# Edits to a minibinder against a bacterial NifU C-terminal domain protein

The surface covered by this binder consisted of two helical stretches and a short loop. Its middle was largely nonpolar, and charged side chains lined its edges. It belonged to a bacterial NIF system FeS cluster assembly NifU C-terminal domain-containing protein, and the 90-residue minibinder met it with two helices of its own.

Target sequence: MAEPAKQPEPRRFTPDEIAQLKVRVEAILDKIRPAIQMDGGDADLVDITPEGVAVVQLTGHGETCSLSPMTMKLGVERMIAEEVPEITGVESL

Starting binder sequence: PSAKEFEKEAQGMKSYFDIFELLAKGTLSKKEAKSKSELEEKKDLRKMLKKLLKMGDDLISRMENSPNGEPKHIKSLKKSKKRIEKLLNQ

Predicted complex (target, then binder):
């Protein structure tokens, strides 16, 4: 008897589901943008993978907030995950 | 800077306060660190929150020393700053 599958294939979102997820993630990014734009940058949603990973580009030339890129990424991830639990991770370019 | 420019800076600073308040509540609310990496993570976040507070103080000072710094934005920033300070001092 084969061991029961405890690791089903990861959820794969359809293109329509991804389009809806993009709208919801974009709304969250709008809450984040004032912080990024304070540093002279921006936040762009590049893609959401079928596995539910949001690919975000955080651009900036801000000297006023030399916060670690890692710390900013974690903050962005926390805000997205709070509102859009379908998003399993955030990758920054 | 004009009043509009200060308003934009204040909105950005408040957004930073909101983002890091959410991150800090999840990370600093637990009273016991269960590992050395958790302890180091909390230490790094506390250091970042202190840096964020200094950025807020700088903006508040510049607004207080300018006729274009609106009192309502200064008050709002001070309120947000106090919430961060509370997380650091609990």
């Amino acid at each position: 008897m084969a061991e029961p599958a405890k690791q089903p294939e990861p959820r794969r979102f359809t293109p329509d589901e991804i389009a809806q997820l993009k709208v919801r993630v974009e709304a969250i990014l709008d809450k984040i943008r004032p912080a990024i734009q304070m540093d002279g940058g921006d936040a762009d949603l590049v893609d959401i993978t079928p596995e539910g990973v949001a690919v975000v580009q955080l651009t900036g030339h801000g000297e006023t907030c030399s916060l670690s890129p890692m710390t900013m990424k974690l903050g962005v991830e926390r805000m997205i995950a709070e509102e859009v639990p379908e998003i399993t991770g955030v990758e920054s370019l | 800077p004009s009043a509009k420019e200060f308003e934009k800076e204040a909105q950005g600073m408040k957004s930073y306060f909101d983002i890091f308040e959410l991150l800090a509540k999840g990370t600093l609310s637990k009273k016991e660190a269960k590992s050395k990496s958790e302890l180091e993570e909390k230490k790094d976040l506390r250091k970042m929150l202190k840096k964020l507070l200094k950025m807020g103080d700088d903006l508040i000072s510049r607004m207080e020393n300018s006729p274009n710094g609106e009192p309502k934005h200064i008050k709002s920033l001070k309120k947000s700053k106090k919430r961060i300070e509370k997380l650091l001092n609990q």

Binder helix 1 lay across the target's helical stretches, around K31 to D39 and T71 to E83, while helix 2 faced the target loop from C65 to S68. All structures and effects on binding described here were computed, and are presumably reasonable guesses rather than measurements. Each mutant was made from, and compared with, the best design up to that point, called the baseline.

## L23D

Replacing L23 in binder helix 1 with aspartate had a strongly negative predicted effect. The leucine had only grazed target T71, L74, G75 and R78. The mutant could not be placed reliably on the target, so its contacts were unknown. A carboxylate may have been too costly to strip of water beside this mostly uncharged patch, even with R78 nearby. The starting design remained the baseline.

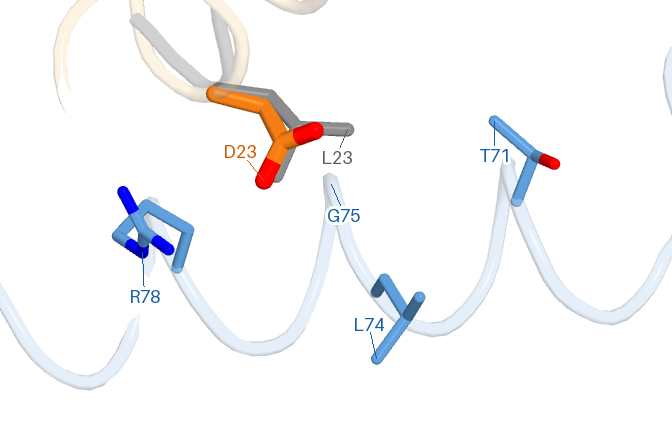
L23D laid onto the earlier design's pose, with the old side chain in gray, the new one in orange, and target T71, L74, G75 and R78 in blue. Here and below, any dashes link polar atoms that lie close in one sampled model; the discussion ignores those that don't recur across predictions.

## M48Q

With M48Q in binder helix 2, predicted affinity rose sharply. Methionine had rested against target L67. Glutamine kept that contact, reached S68 and formed a hydrogen bond to its backbone, while binder I19 gained contact with target M72. Loops often leave backbone polar groups available, and an amide that could pair with one probably explained the gain. This mutant became the baseline.

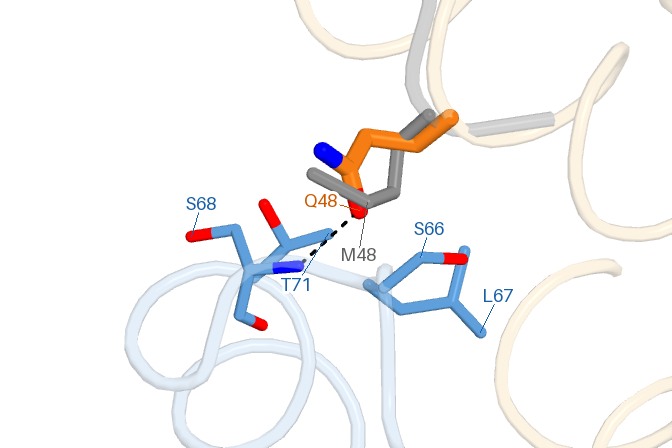
M48Q beside target S66, L67, S68 and T71.

## L22Y

The helix 1 edit L22Y was predicted to stabilize the complex. Leucine had lain against target R78, M79 and E82, whereas tyrosine met M79, E82 and E83 and formed a hydrogen bond with E83. Nearby, binder I19 shifted from target M79 to V76. Tyrosine seemed suited to this boundary, offering a ring to the methionine and a hydroxyl to the acidic rim. The edit was carried forward.

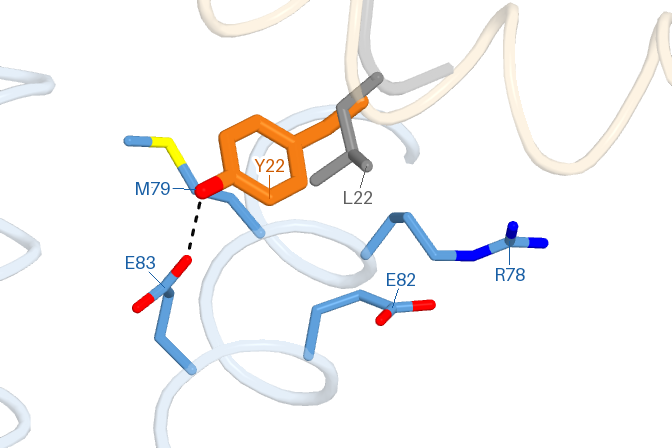
L22Y with target R78, M79, E82 and E83.

## L52F

Computed binding went down when L52 in binder helix 2 became phenylalanine. The ring kept leucine's contact with target L67 and added S66, but helix 1 contacts changed too. Binder I19 traded target G75 and V76 for M79, and binder F20 lost T71, although binder Y22 and L23 gained contacts with R78. The larger side chain may have disturbed the seating of the neighboring helix. Leucine was retained.

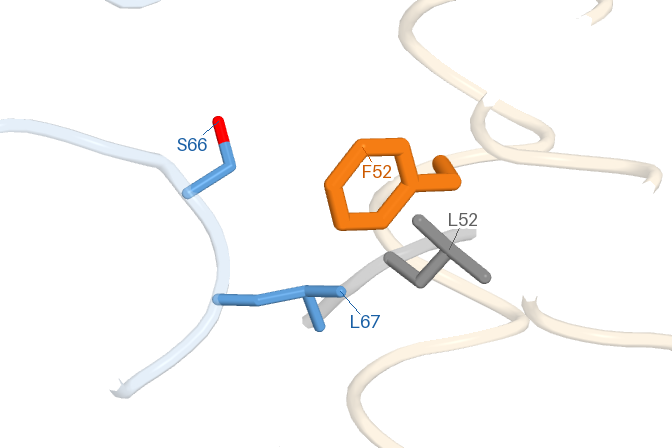
L52F next to target S66 and L67.

## I19V

Shortening I19 in binder helix 1 to valine reduced predicted binding. Isoleucine had sat among target I32, M72, G75 and V76. Valine touched M79 in place of V76, and binder Q48 lost contact with target L67. Both side chains are nonpolar and branched at the beta carbon, so the likely cost was poorer filling of the space between the target helices. The baseline kept I19.

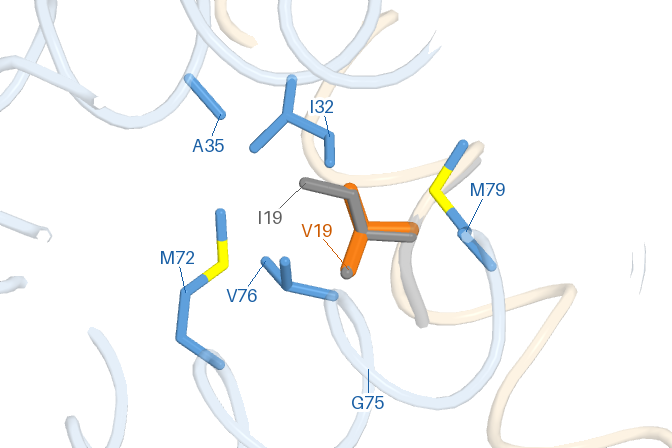
I19V among target I32, A35, M72, G75, V76 and M79.

## F20Q

Predicted affinity fell steeply with F20Q in binder helix 1. Phenylalanine had covered target L67 and T71, while glutamine reached only L67. In helix 2, Q48 also lost its packing against target S68, and M55 lost target L67. The ring probably supplied a broad nonpolar face that supported both helices at the loop, something a flexible amide could not do. The edit was discarded.

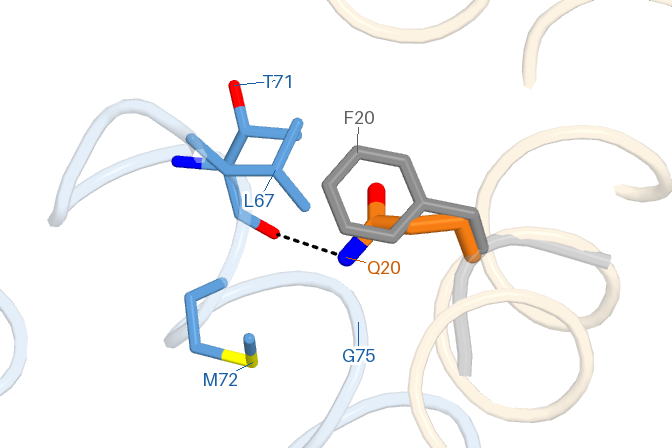
F20Q with target L67, T71, M72 and G75.

## Q48Y

Exchanging binder Q48 for tyrosine was predicted to destabilize the complex. Tyrosine preserved the contacts that glutamine made in this baseline with target L67 and T71, but gave up S68 and its backbone hydrogen bond. Binder M55 also parted from L67. Methionine and tyrosine both lacked that bond and both fared worse than glutamine, suggesting that a well-placed polar group mattered more here than bulk. Q48 stayed.

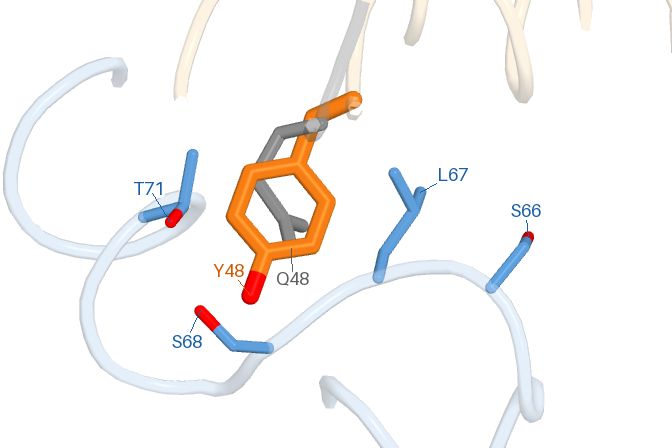
Q48Y beside target S66, L67, S68 and T71.

## L23A

When binder L23 was trimmed to alanine, computed binding went up. In this baseline, leucine had touched target T71, L74 and G75. Alanine retained only L74, but its backbone formed a hydrogen bond with target R78, as did binder T27. Binder Y22 gained packing against G75 and R78 and lost it against E83. A small, neutral residue may have let helix 1 settle toward R78 without the charge that aspartate had introduced. A23 entered the baseline.

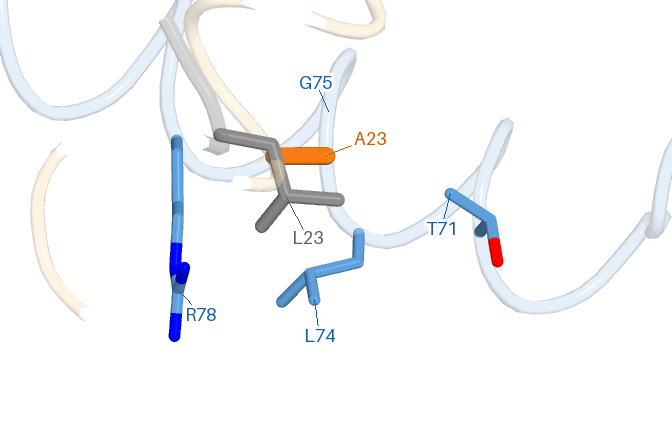
L23A with target T71, L74, G75 and R78.

## Y16K

Predicted binding was essentially unchanged by Y16K in binder helix 1. Tyrosine had contacted target A35, M38, L67 and M72 and formed a hydrogen bond with D39. Lysine kept A35 and M38 and made a salt bridge with D39. The charge pairing apparently made up for the lost nonpolar contact, but no more. The baseline kept its tyrosine.

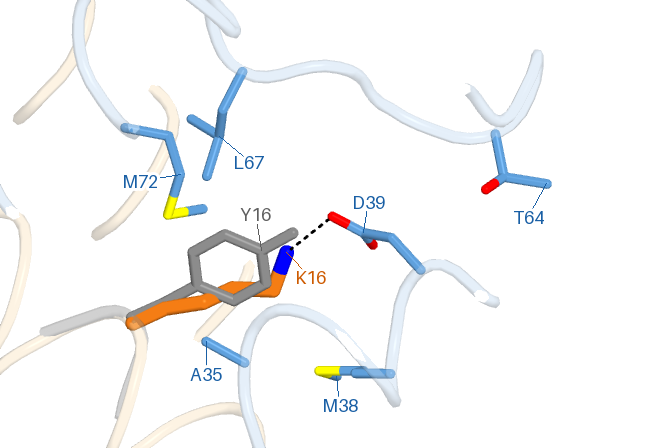
Y16K near target A35, M38, D39, L67 and M72.

## L45N

The predicted effect of L45N, in binder helix 2, was negative. Both leucine and asparagine made only marginal contact with target T71, so the local contacts did not explain the result. Elsewhere, binder F20 lost T71, and the hydrogen bonds from binder Y22 to target E83 and from binder T27 to target R78 disappeared, while new contacts formed with target S66, L67 and R78. Asparagine is polar and a poor helix former, and it may have altered how the helices sat. The edit was not kept.

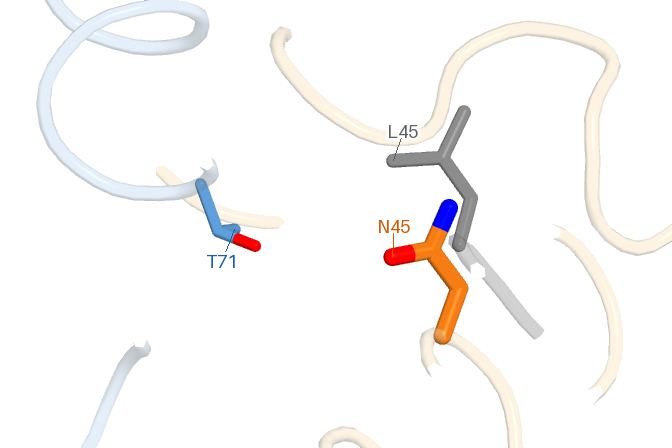
L45N and target T71.

## Y16R and L45M

A mutant combining Y16R in helix 1 with L45M in helix 2 showed improved predicted binding. Like lysine, arginine kept target A35 and M38, gave up L67 and M72, and formed a salt bridge with D39. Methionine settled against target T71, which leucine had scarcely reached, and binder Y22 lost target G75. The charge pair, the longer nonpolar reach or both could have helped, but neither edit was tested alone. Both passed into the baseline.

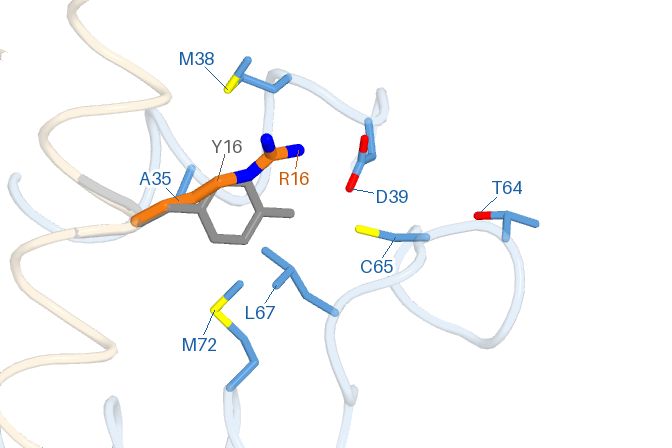
Y16R near target A35, M38, D39, L67 and M72.

## G12N

Predicted affinity fell when G12 in binder helix 1 became asparagine. Glycine had lain just within reach of target P34, A35 and M38. Asparagine made fuller contact with P34 and M38, but binder R16 lost M38. The new amide may have crowded its neighbor while finding no polar partner on this nonpolar patch. Glycine remained.

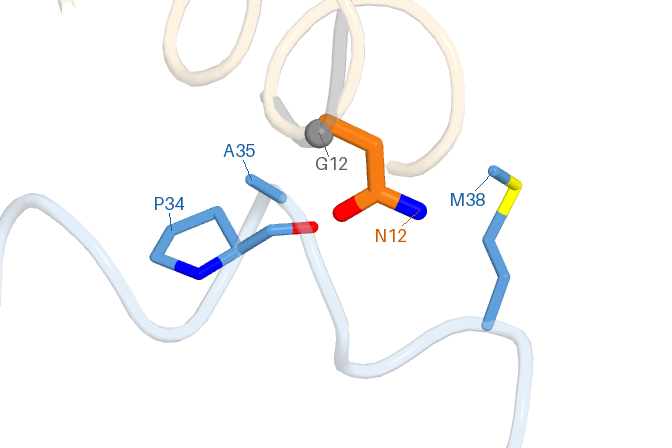
G12N facing target P34, A35 and M38.

## G12Y and K25T

Together, the helix 1 edits G12Y and K25T lowered computed binding. Tyrosine spread over target P34, A35 and M38, while threonine gave up lysine's salt bridge with target E82 and found no lasting contact. Despite some added packing along the helix, binder S15 lost target P34 and its hydrogen bonds to the backbone of K31 and I32. Crowding at position 12 would fit the asparagine result, but the missing salt bridge was also a plausible cause. Neither edit was adopted.

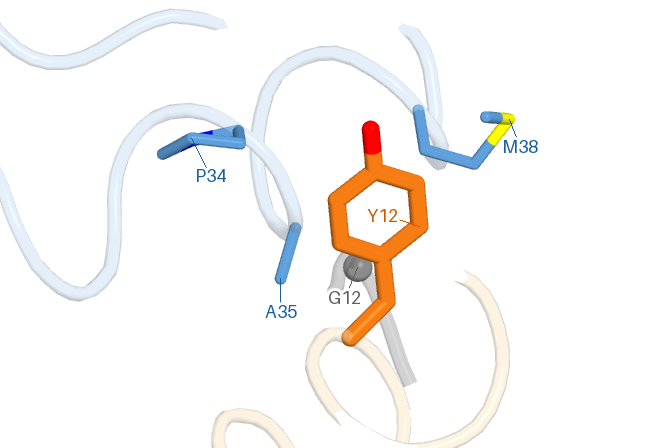
G12Y facing target P34, A35 and M38.

## L52F alongside R16, A23 and M45

Made in the updated baseline, L52F was predicted to destabilize the complex severely. This time the ring touched target S66 but lost L67. Binder F20 lost target M72, binder M45 lost T71, and binder T27 lost its hydrogen bond to R78. New contacts from binder R16, I19 and K25 evidently did not compensate. In both backgrounds, phenylalanine seemed too bulky to sit against the loop without upsetting other contacts. L52 was again retained.

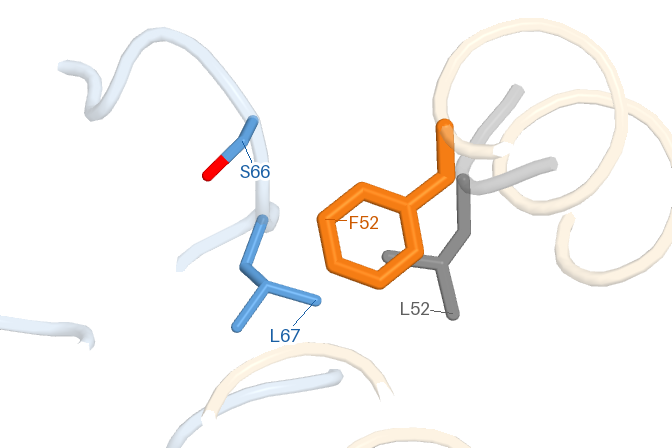
L52F in the later baseline, with target S66 and L67.

## S15T

The helix 1 edit S15T reduced predicted binding. Serine had nestled against target P34 and A35 and formed hydrogen bonds to the backbone of K31, I32 and A35. Threonine touched I32 and A35 but made none of those bonds. Its extra methyl group probably kept the hydroxyl from taking the same position against the target helix. The baseline kept serine.

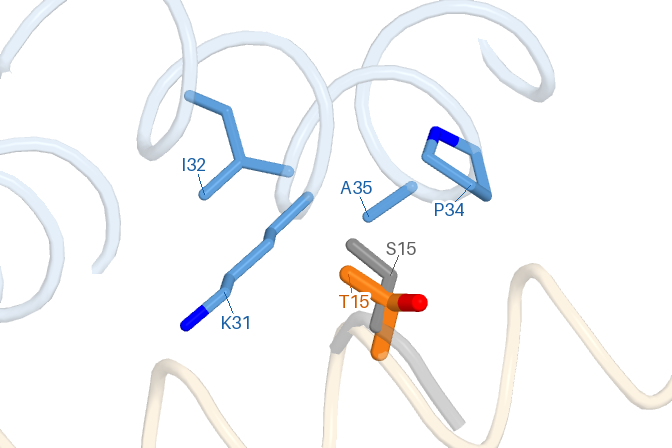
S15T with target K31, I32, P34 and A35.

## Q11S

Changing Q11 in binder helix 1 to serine left predicted affinity about the same. Each side chain only brushed target P34, consistent with a peripheral position that contributed little. The edit was not carried forward.

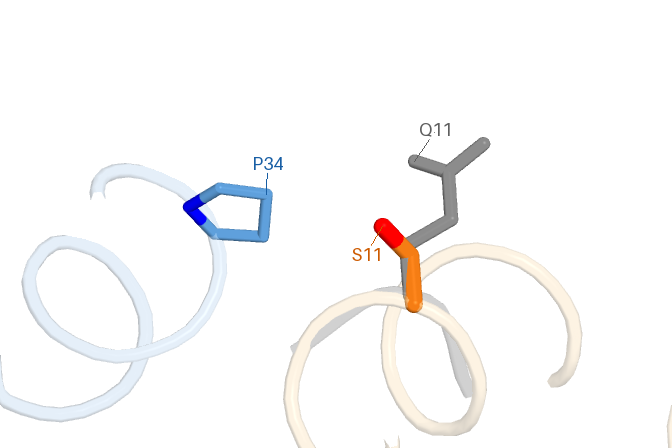
Q11S and target P34.

## The resulting design

The best design overall was the mutant that introduced Y16R and L45M on top of M48Q, L22Y and L23A. Its predicted binding was greatly improved over the start, and its interface was modelled with confidence.

Final binder sequence: PSAKEFEKEAQGMKSRFDIFEYAAKGTLSKKEAKSKSELEEKKDMRKQLKKLLKMGDDLISRMENSPNGEPKHIKSLKKSKKRIEKLLNQ

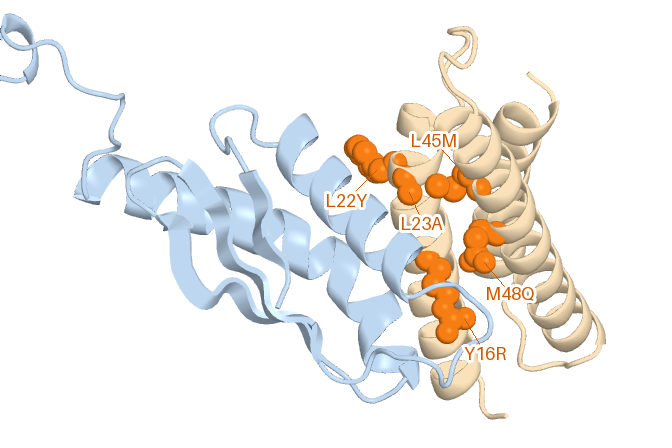
The whole final complex, with the target in pale blue, the binder in pale orange, and side chains that differ from the start as orange spheres.

## What the predictions favored

At the center, the predictions favored closely fitted nonpolar side chains: isoleucine at binder position 19 between the target helices, phenylalanine at 20 over target L67, T71 and M72, and leucine at 52 against L67. Binder M45 and M55 extended this cover.

Around it, they favored precisely placed polar groups. Binder S15 and Q48 bonded to the target's backbone, binder Y22 reached target E83, and a small alanine at 23 came with hydrogen bonds to target R78. Binder R16 and K25 paired with target D39 and E82, although their separate contributions were not established, and tyrosine and lysine served about equally at 16.

The predictions argued most strongly against aspartate at 23, glutamine at 20 and phenylalanine at 52. They also disfavored valine at 19, threonine at 15, asparagine at 45, methionine or tyrosine at 48, and probably added bulk at 12. On this surface, fit and hydrogen bond placement appeared to count for more than side-chain size.